User: The target is menaquinone-dependent protoporphyrinogen oxidase from Marinilabiliaceae.

Target sequence: MKTAIIYESKHGTTANVAQAISDGINDSVTELINLAKNEKTDLTQYDLIVLGASIHAGKIGKNMKKFINKNIITLLEKPIALFICFMNDIEKELQFANAFPELLRNHAFASCYAGGEFKLEKMNFIEKIIIKRITGIRYSVSNINYDQIDQLISRISANILTNYHS

Starting minibinder: SKEKRRRLRRLLMLLQLLMFAMFVRQMVKAIKKFKKIAKEAKKNKMSKKEVDDLVEDVMDDVEEDFGYDFDMFNFFLRKVLKREE

Structure prediction before any mutation:
């Protein structure tokens, strides 16, 4: 049993979620593939695929978009789980619908709203002073939903066990 | 009420300064990326197609980076507005 976790991460948050999912799956060999590092793989070798996208101003990254378009037929032939990383909780369902094609969303056996992070260490000194002045925040902000991630891990593990016994 | 209005005006000015600072940072990053493409294109004698592909990649990266900052700015704006309710 071999599982691919395919994601696009420039800021590390989506990579950390992908790693947490990998660490939580015990009944499958997992492989982490970051499309932001131009990593490539042969999808035919995997029995289950997890796709993870980061949302920025309502859009997913270019590499994930190209990957889905290139591989849509193969993806629809395999068990698929989806997750998004985002900070706009109000529009999360719209962002999910814009992130993944309807055919892929309907095909997926599980979906996860993983939340997100803003990493303030990438801001300059002036930005940090202003942010601290208006909000009191000095450190990175994290709204990662670990309960949702744990539920996704459980759904993936259940799918793996079902495939093992069939 | 006059104190609350003055505090809100100051916060909006600080938010505007934050937006401007974030914009400048992203523009500097973009300029550096385009300068790197120009240097590599000359050094490696890249074709027009190869240069166009790299420019497209940088433009996509710039758009994504601005999107990240936009989401961050909106997150802080909502937090400030909720606090001032």
């Amino acid at each position: 049993m071999k599982t691919a976790i395919i994601y696009e991460s420039k800021h590390g948050t989506t990579a950390n979620v992908a790693q947490a999912i990998s660490d939580g799956i015990n009944d499958s060999v997992t492989e982490l593939i970051n499309l932001a590092k131009n990593e490539k793989t042969d999808l035919t070798q995997y029995d289950l695929i997890v796709l993870g996208a980061s949302i920025h101003a309502g859009k997913i990254g270019k590499n994930m978009k190209k990957f889905i378009n290139k591989n849509i037929i193969t993806l629809l032939e395999k068990p698929i789980a989806l997750f998004i990383c985002f900070m706009n909780d109000i529009e999360k369902e719209l962002q999910f619908a814009n992130a993944f094609p309807e055919l892929l969303r309907n095909h997926a056996f599980a979906s996860c709203y993983a939340g997100g992070e803003f990493k303030l260490e990438k801001m300059n000194f002036i930005e940090k002073i202003i942010i601290k002045r208006i909000t009191g925040i000095r450190y990175s902000v994290s709204n990662i939903n670990y309960d949702q991630i744990d539920q996704l891990i459980s759904r993936i593990s259940a799918n793996i066990l079902t495939n093992y016994h069939s | 009420s006059k104190e609350k209005r003055r505090r809100l005006r100051r916060l909006l000015m600080l938010l505007q300064l934050l937006m401007f600072a974030m914009f400048v940072r992203q523009m500097v990053k973009a300029i550096k990326k385009f300068k790197k493409i120009a240097k590599e294109a000359k050094k490696n004698k890249m074709s027009k197609k190869e240069v166009d592909d790299l420019v497209e990649d940088v433009m996509d990266d710039v758009e994504e980076d601005f999107g990240y900052d936009f989401d961050m700015f909106n997150f802080f704006l909502r937090k400030v507005l909720k606090r001032e309710e």

Model: All structures and binding effects described here come from computation, not measurement.

User: In the first trial, how do D to P at binder position 60 and D to Q at 61 look for binding?

Model: Very poor; predicted binding deteriorates sharply, with no reliable placement on the target. The start remains the template. Both aspartates, in the binder's second helix, meet target K62, D61 through a salt bridge. Losing their charge may hurt, and proline can disrupt a helix.

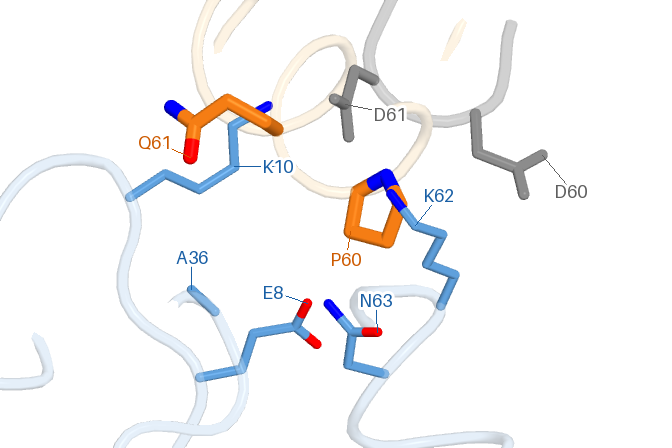
D to P at 60 and D to Q at 61, overlaid on the earlier pose near target K10 and K62, with old side chains gray, new ones orange and target residues blue. Dashes in these pictures mark polar contacts in a single prediction; some don't hold up in repeat predictions, and the text doesn't count them.

User: Would you keep or drop L to I at position 18 with K to V at 79?

Model: Either way; predicted binding hardly shifts, so the template stays. In the first helix, binder I18 touches target E127, I130 and I131 just as leucine does. Binder position 79 trades target I137 for T135.

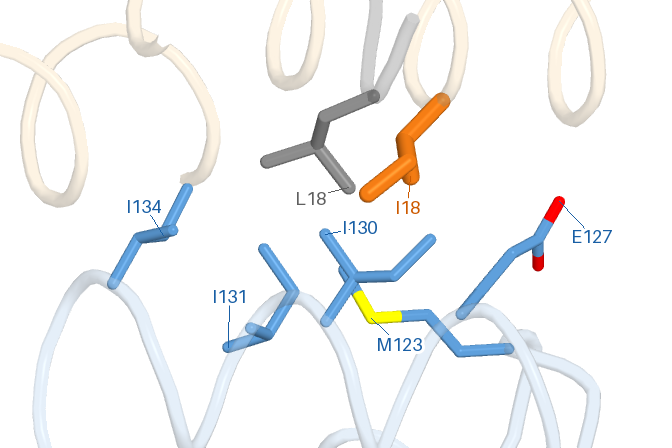
L to I at 18, beside target E127, I130 and I131.

User: Is the variant with E to M at position 64 and F to W at 75 predicted to be the better binder?

Model: Yes, predicted better, and it becomes the template. Binder E64 pairs with target K10 but sits near the like-charged E8. Methionine removes that repulsion and lies against target H56, I60 and G61. The larger binder W75 keeps target M87, F118 and V141 and also reaches I137. Either swap could be responsible.

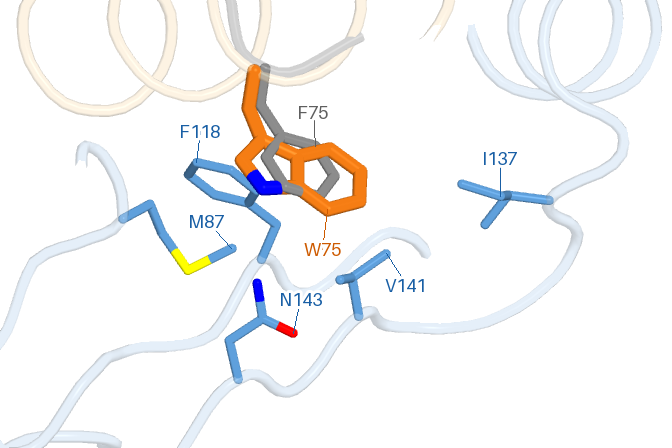
F to W at 75, among target M87, F118, I137 and V141.

User: Are A to L at position 21 and M to L at 72 predicted to strengthen or weaken binding?

Model: Predicted to strengthen it, so both join the template. Binder L21 skims target I126, E127 and I130, where alanine skims only E127. Binder L72 keeps target F118 but loses M123. Elsewhere, binder L17 gains target I130 and binder E56 pairs with target K66, so the benefit may be indirect.

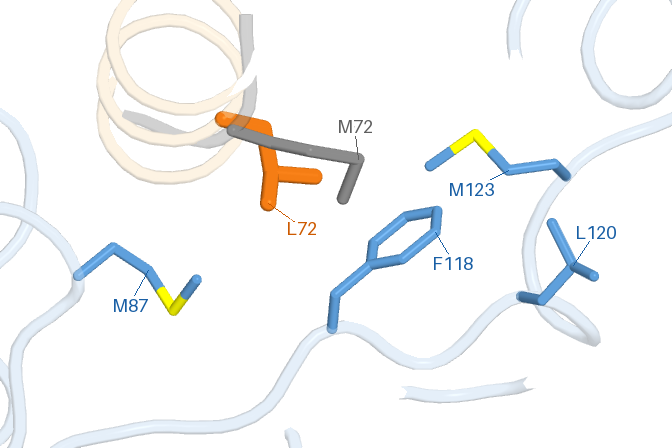
M to L at 72, near target F118 and M123.

User: Do L to D at position 11, L to K at 18 and R to Y at 78 compromise binding relative to the template?

Model: Yes, severely in the prediction, which finds no dependable pose. In the template, binder L11 rests on target I134, L18 on E127 and I131, and R78 on I90. Putting lysine's charge against target I131 is a plausible cause, though not isolated.

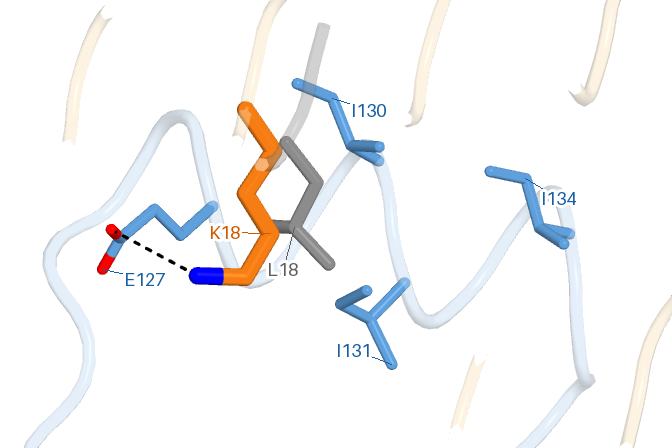
L to K at 18, by target E127, I130 and I131.

User: How do G to Y at position 67, F to R at 76 and R to Q at 78 look?

Model: Very poor; predicted binding collapses and the pose is uncertain. Binder F76 nestles against target F118, I131 and T135, a largely nonpolar patch that probably resists arginine. Tyrosine might also crowd target H56 and A57, which binder G67 just brushes, and binder R78's contact with target I90 is at risk.

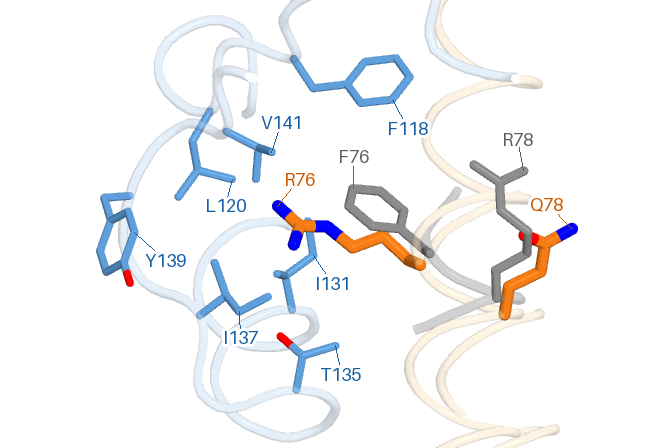
F to R at 76 and R to Q at 78, with target F118, I131 and T135.

User: Keep or drop F to M at position 23, M to E at 64 and Y to E at 68?

Model: Either way; predicted binding holds, and the template stands. Binder position 23 makes no lasting contact. Binder E64 gives up methionine's contacts and faces target E8 again, while binder E68 exchanges target H11 and a backbone hydrogen bond to E117 for H56. The contacts don't explain why this costs so little.

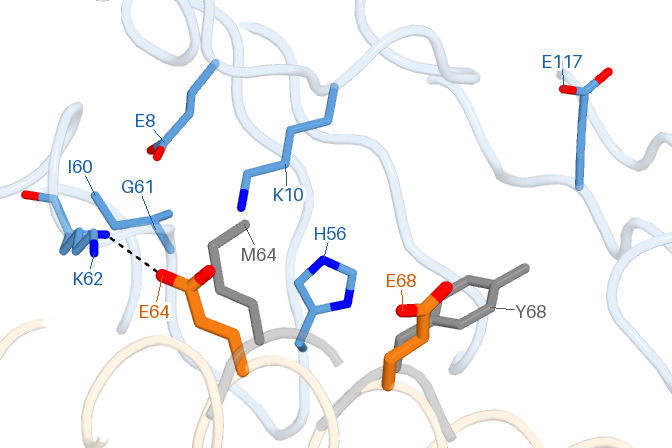
M to E at 64 and Y to E at 68, near target E8, K10 and H56.

User: Is L to I at position 21 with F to D at 70 predicted to bind better?

Model: No, predicted far worse, without a trustworthy pose. Binder L21 only skims the target, whereas F70 covers target A57. Aspartate would replace that nonpolar cover with a charge, and both new residues favor helices less, so either may contribute.

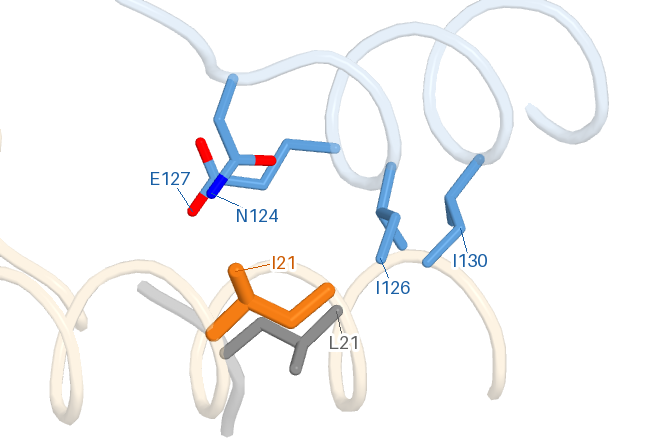
L to I at 21, overlaid on the earlier pose beside target I126, E127 and I130.

User: Should D to N at position 60 and K to L at 79 strengthen or weaken binding?

Model: They are predicted to weaken it greatly, leaving the pose unresolved. Binder D60, though near target E8, touches K62 and hydrogen-bonds to its backbone. Binder K79 lies along target T135 and I137. Since valine is tolerated at 79, suspicion leans toward losing the aspartate.

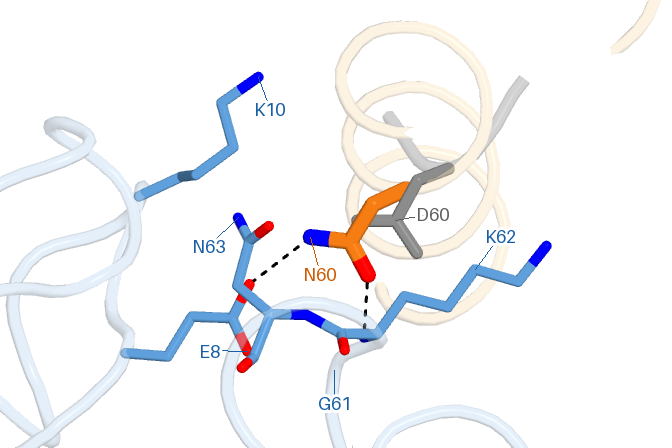
D to N at 60, near target E8 and K62.

User: Do L to R at position 11, E to D at 63 and R to K at 83 compromise binding?

Model: No, the variant is predicted to match the template, which stays. Binder R11 still touches target I134, D63 keeps the salt bridge to target K59, and K83 grazes target I134, T135 and G136 as arginine does. Position 11 apparently accepts a charge.

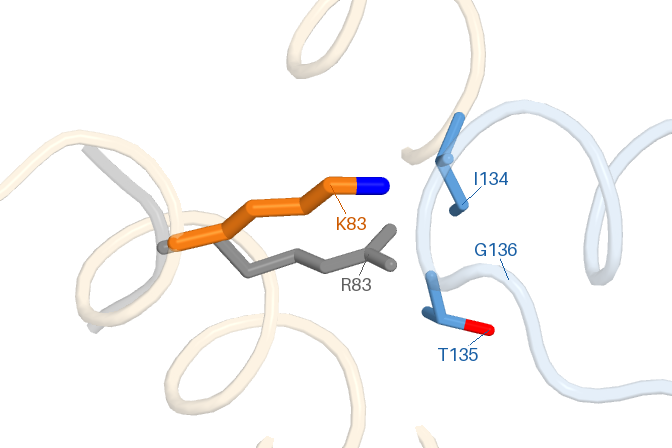
R to K at 83, beside target I134, T135 and G136.

User: How do L to M at position 18 and M to I at 64 look?

Model: Very poor; predicted binding falls steeply. Binder M18 adds target I130 to leucine's contacts, while I64 keeps target K10 and H56 but loses G61. Binder L11 also leaves target I134, and W75 leaves M87. Branched isoleucine may shift how the helix sits, but the swaps aren't separated.

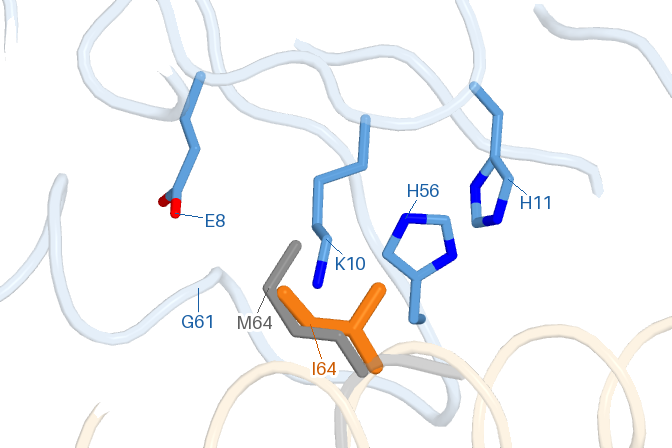
M to I at 64, near target K10, H56 and G61.

User: Keep or drop W to L at position 75 with V to M at 80?

Model: Either way; predicted binding is about level, so the template is unchanged. Of tryptophan's partners, binder L75 retains only target F118, while binder M80 stays on target I134. Binder F76 picks up target I137 and M22 picks up M123, perhaps compensating.

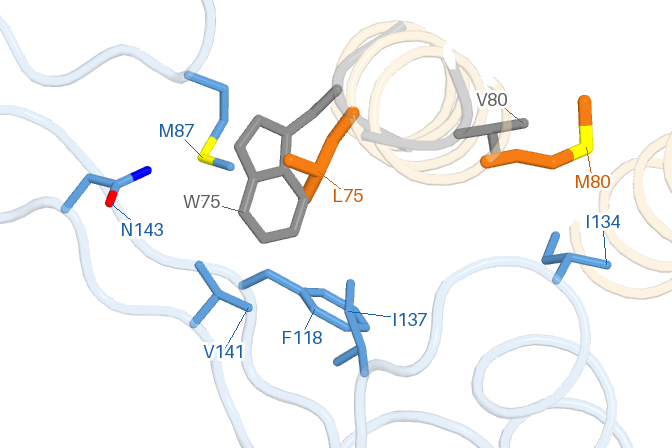
W to L at 75 and V to M at 80, with target M87, F118, I134 and I137.

User: Is the variant with E to L at position 63, L to M at 72 and R to Y at 78 predicted to be better?

Model: No, predicted comparable, and it isn't carried forward. Binder L63 forfeits the salt bridge to target K59, M72 regains target M123, and Y78 loosens contact with target I90. That bridge looks dispensable, and tyrosine at 78 alone is unlikely to explain the fifth trial.

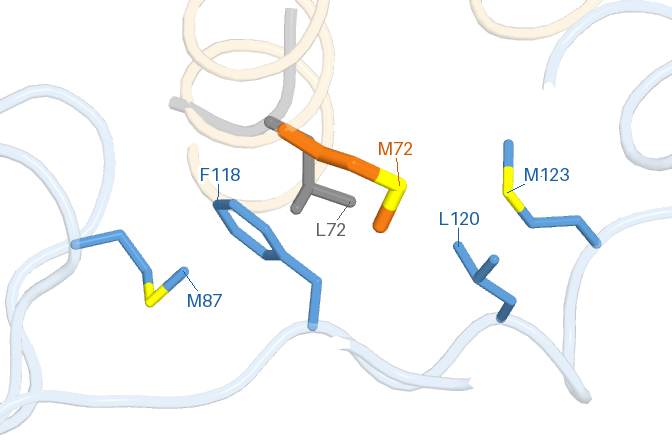
L to M at 72, near target F118 and M123.

User: Do L to R at position 15, W to Y at 75 and R to D at 78 strengthen or weaken binding?

Model: They are predicted to weaken it considerably. Binder position 15 loses target I134, 78 loses I90, and 75 loses I137. Leucine at 75 sheds more contacts without a predicted penalty, so the new charges at 15 and 78 are likelier causes.

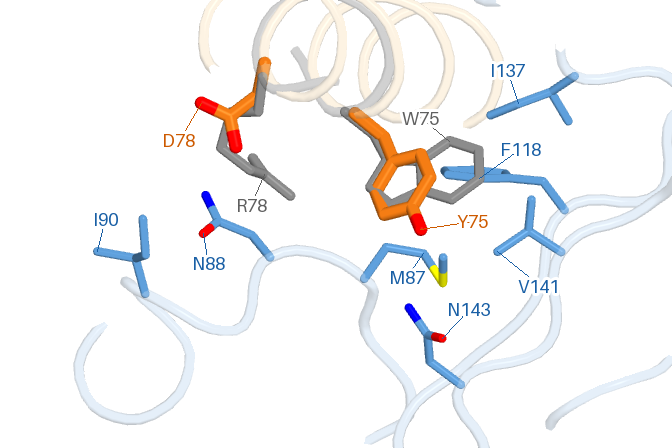
W to Y at 75 and R to D at 78, with target M87, I90, F118 and I137.

User: Do D to T at position 65 and F to Q at 76 compromise binding?

Model: Yes, heavily, according to the prediction. Binder position 65 loses a faint touch on target H11. Binder Q76 loses target F118 and merely grazes I131, I134 and T135. Together with the arginine variant, this suggests that 76 needs a hydrophobic side chain.

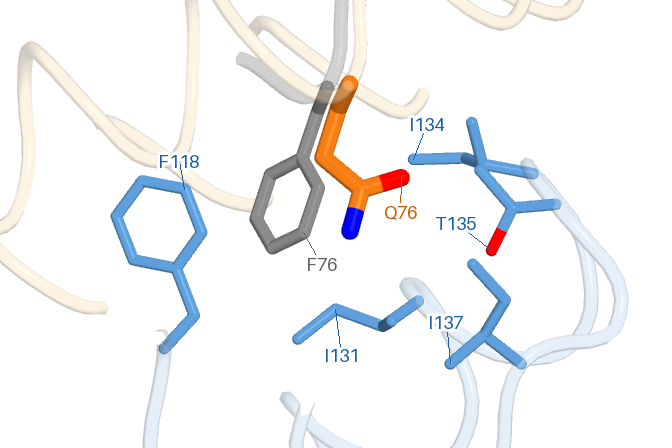
F to Q at 76, among target F118, I131 and T135.

User: How do L to D at position 11, E to R at 63 and Y to Q at 68 look?

Model: Promising; predicted binding improves, making this the template. Binder R63 replaces the target K59 salt bridge with a hydrogen bond to the I60 backbone. Binder Q68 gives up the target E117 backbone but hydrogen-bonds to H11 and touches H56. These polar contacts may supply the gain. Binder D11 still meets target I134, further implicating lysine at 18 in the fifth trial.

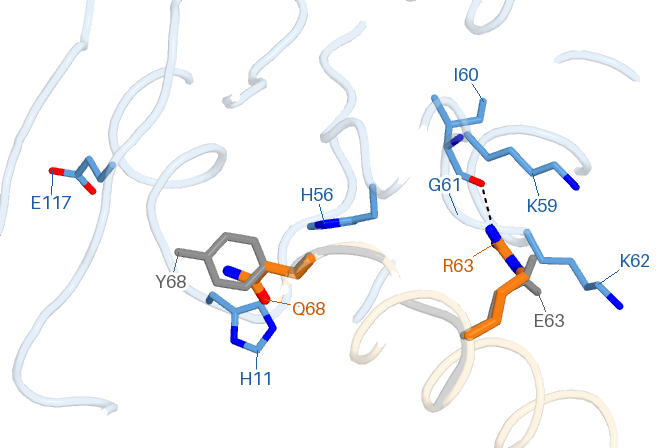
Y to Q at 68 and E to R at 63, with target H11, H56, K59 and I60.

User: Keep or drop E to D at position 56 with R to K at 83?

Model: Either way; predicted binding barely moves, and the template stays. The shorter binder D56 loses its salt bridge to target K62. Binder K83 keeps a hydrogen bond to the target I134 backbone but loses the one to R133. Neither lost bond seems essential.

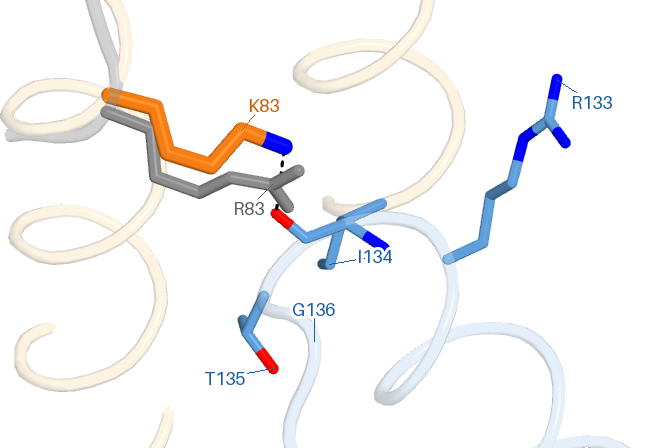
R to K at 83, beside target R133, I134 and T135.

User: Is the variant with D to M at position 11, D to W at 71 and V to L at 80 predicted to be better?

Model: No, predicted far worse, with no credible pose. Binder positions 11 and 80 both touch target I134 and have tolerated other residues. Binder D71 sits against target H56 and hydrogen-bonds to the A57 backbone, so bulky tryptophan there is the likeliest problem.

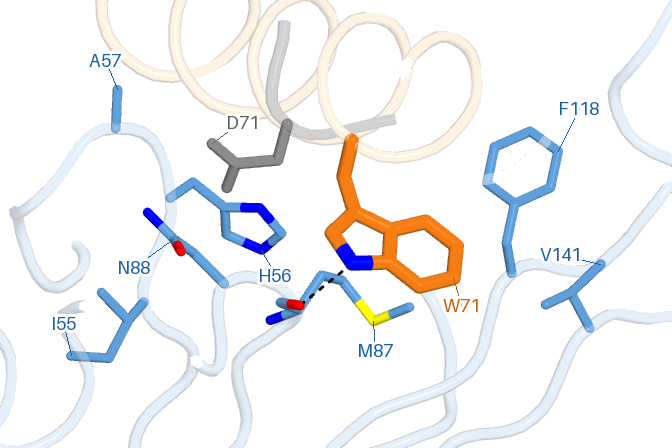
D to W at 71, near target H56 and A57.

User: Which design is best overall, and what does this target want?

Model: The design from the sixteenth trial, predicted to bind far better than the start, has a confidently modelled interface.

Final sequence: SKEKRRRLRRDLMLLQLLMFLMFVRQMVKAIKKFKKIAKEAKKNKMSKKEVDDLVEDVMDDVRMDFGQDFDLFNWFLRKVLKREE

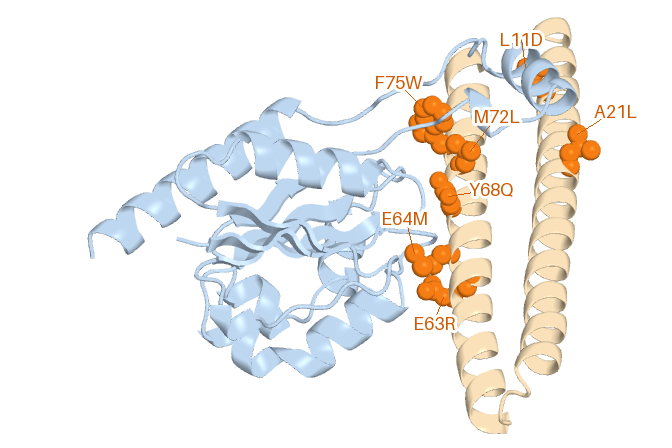
The final complex, with the target pale blue, the binder pale orange and side chains that differ from the start as orange spheres.

The predictions favor nonpolar cover for the target's hydrophobic face: binder L15 on target I134, leucine or isoleucine at 18 on I131, and F76 on F118 and I131. Nearby, they favor tryptophan or leucine at binder position 75 and leucine or methionine at 72. Along the target's loops, they favor binder D60 at target K62, F70 and D71 at A57, M64 at H56, and hydrogen bonds from R63 to the I60 backbone and Q68 to H11. Binder positions 11 and 83 are more forgiving.

Most swaps are made in groups, so individual blame is inferred. With that caveat, the predictions disfavor charge at binder positions 15, 18 and 70, polar residues at 76, isoleucine at 64, bulk at 67 or 71, and losing the aspartate at 60.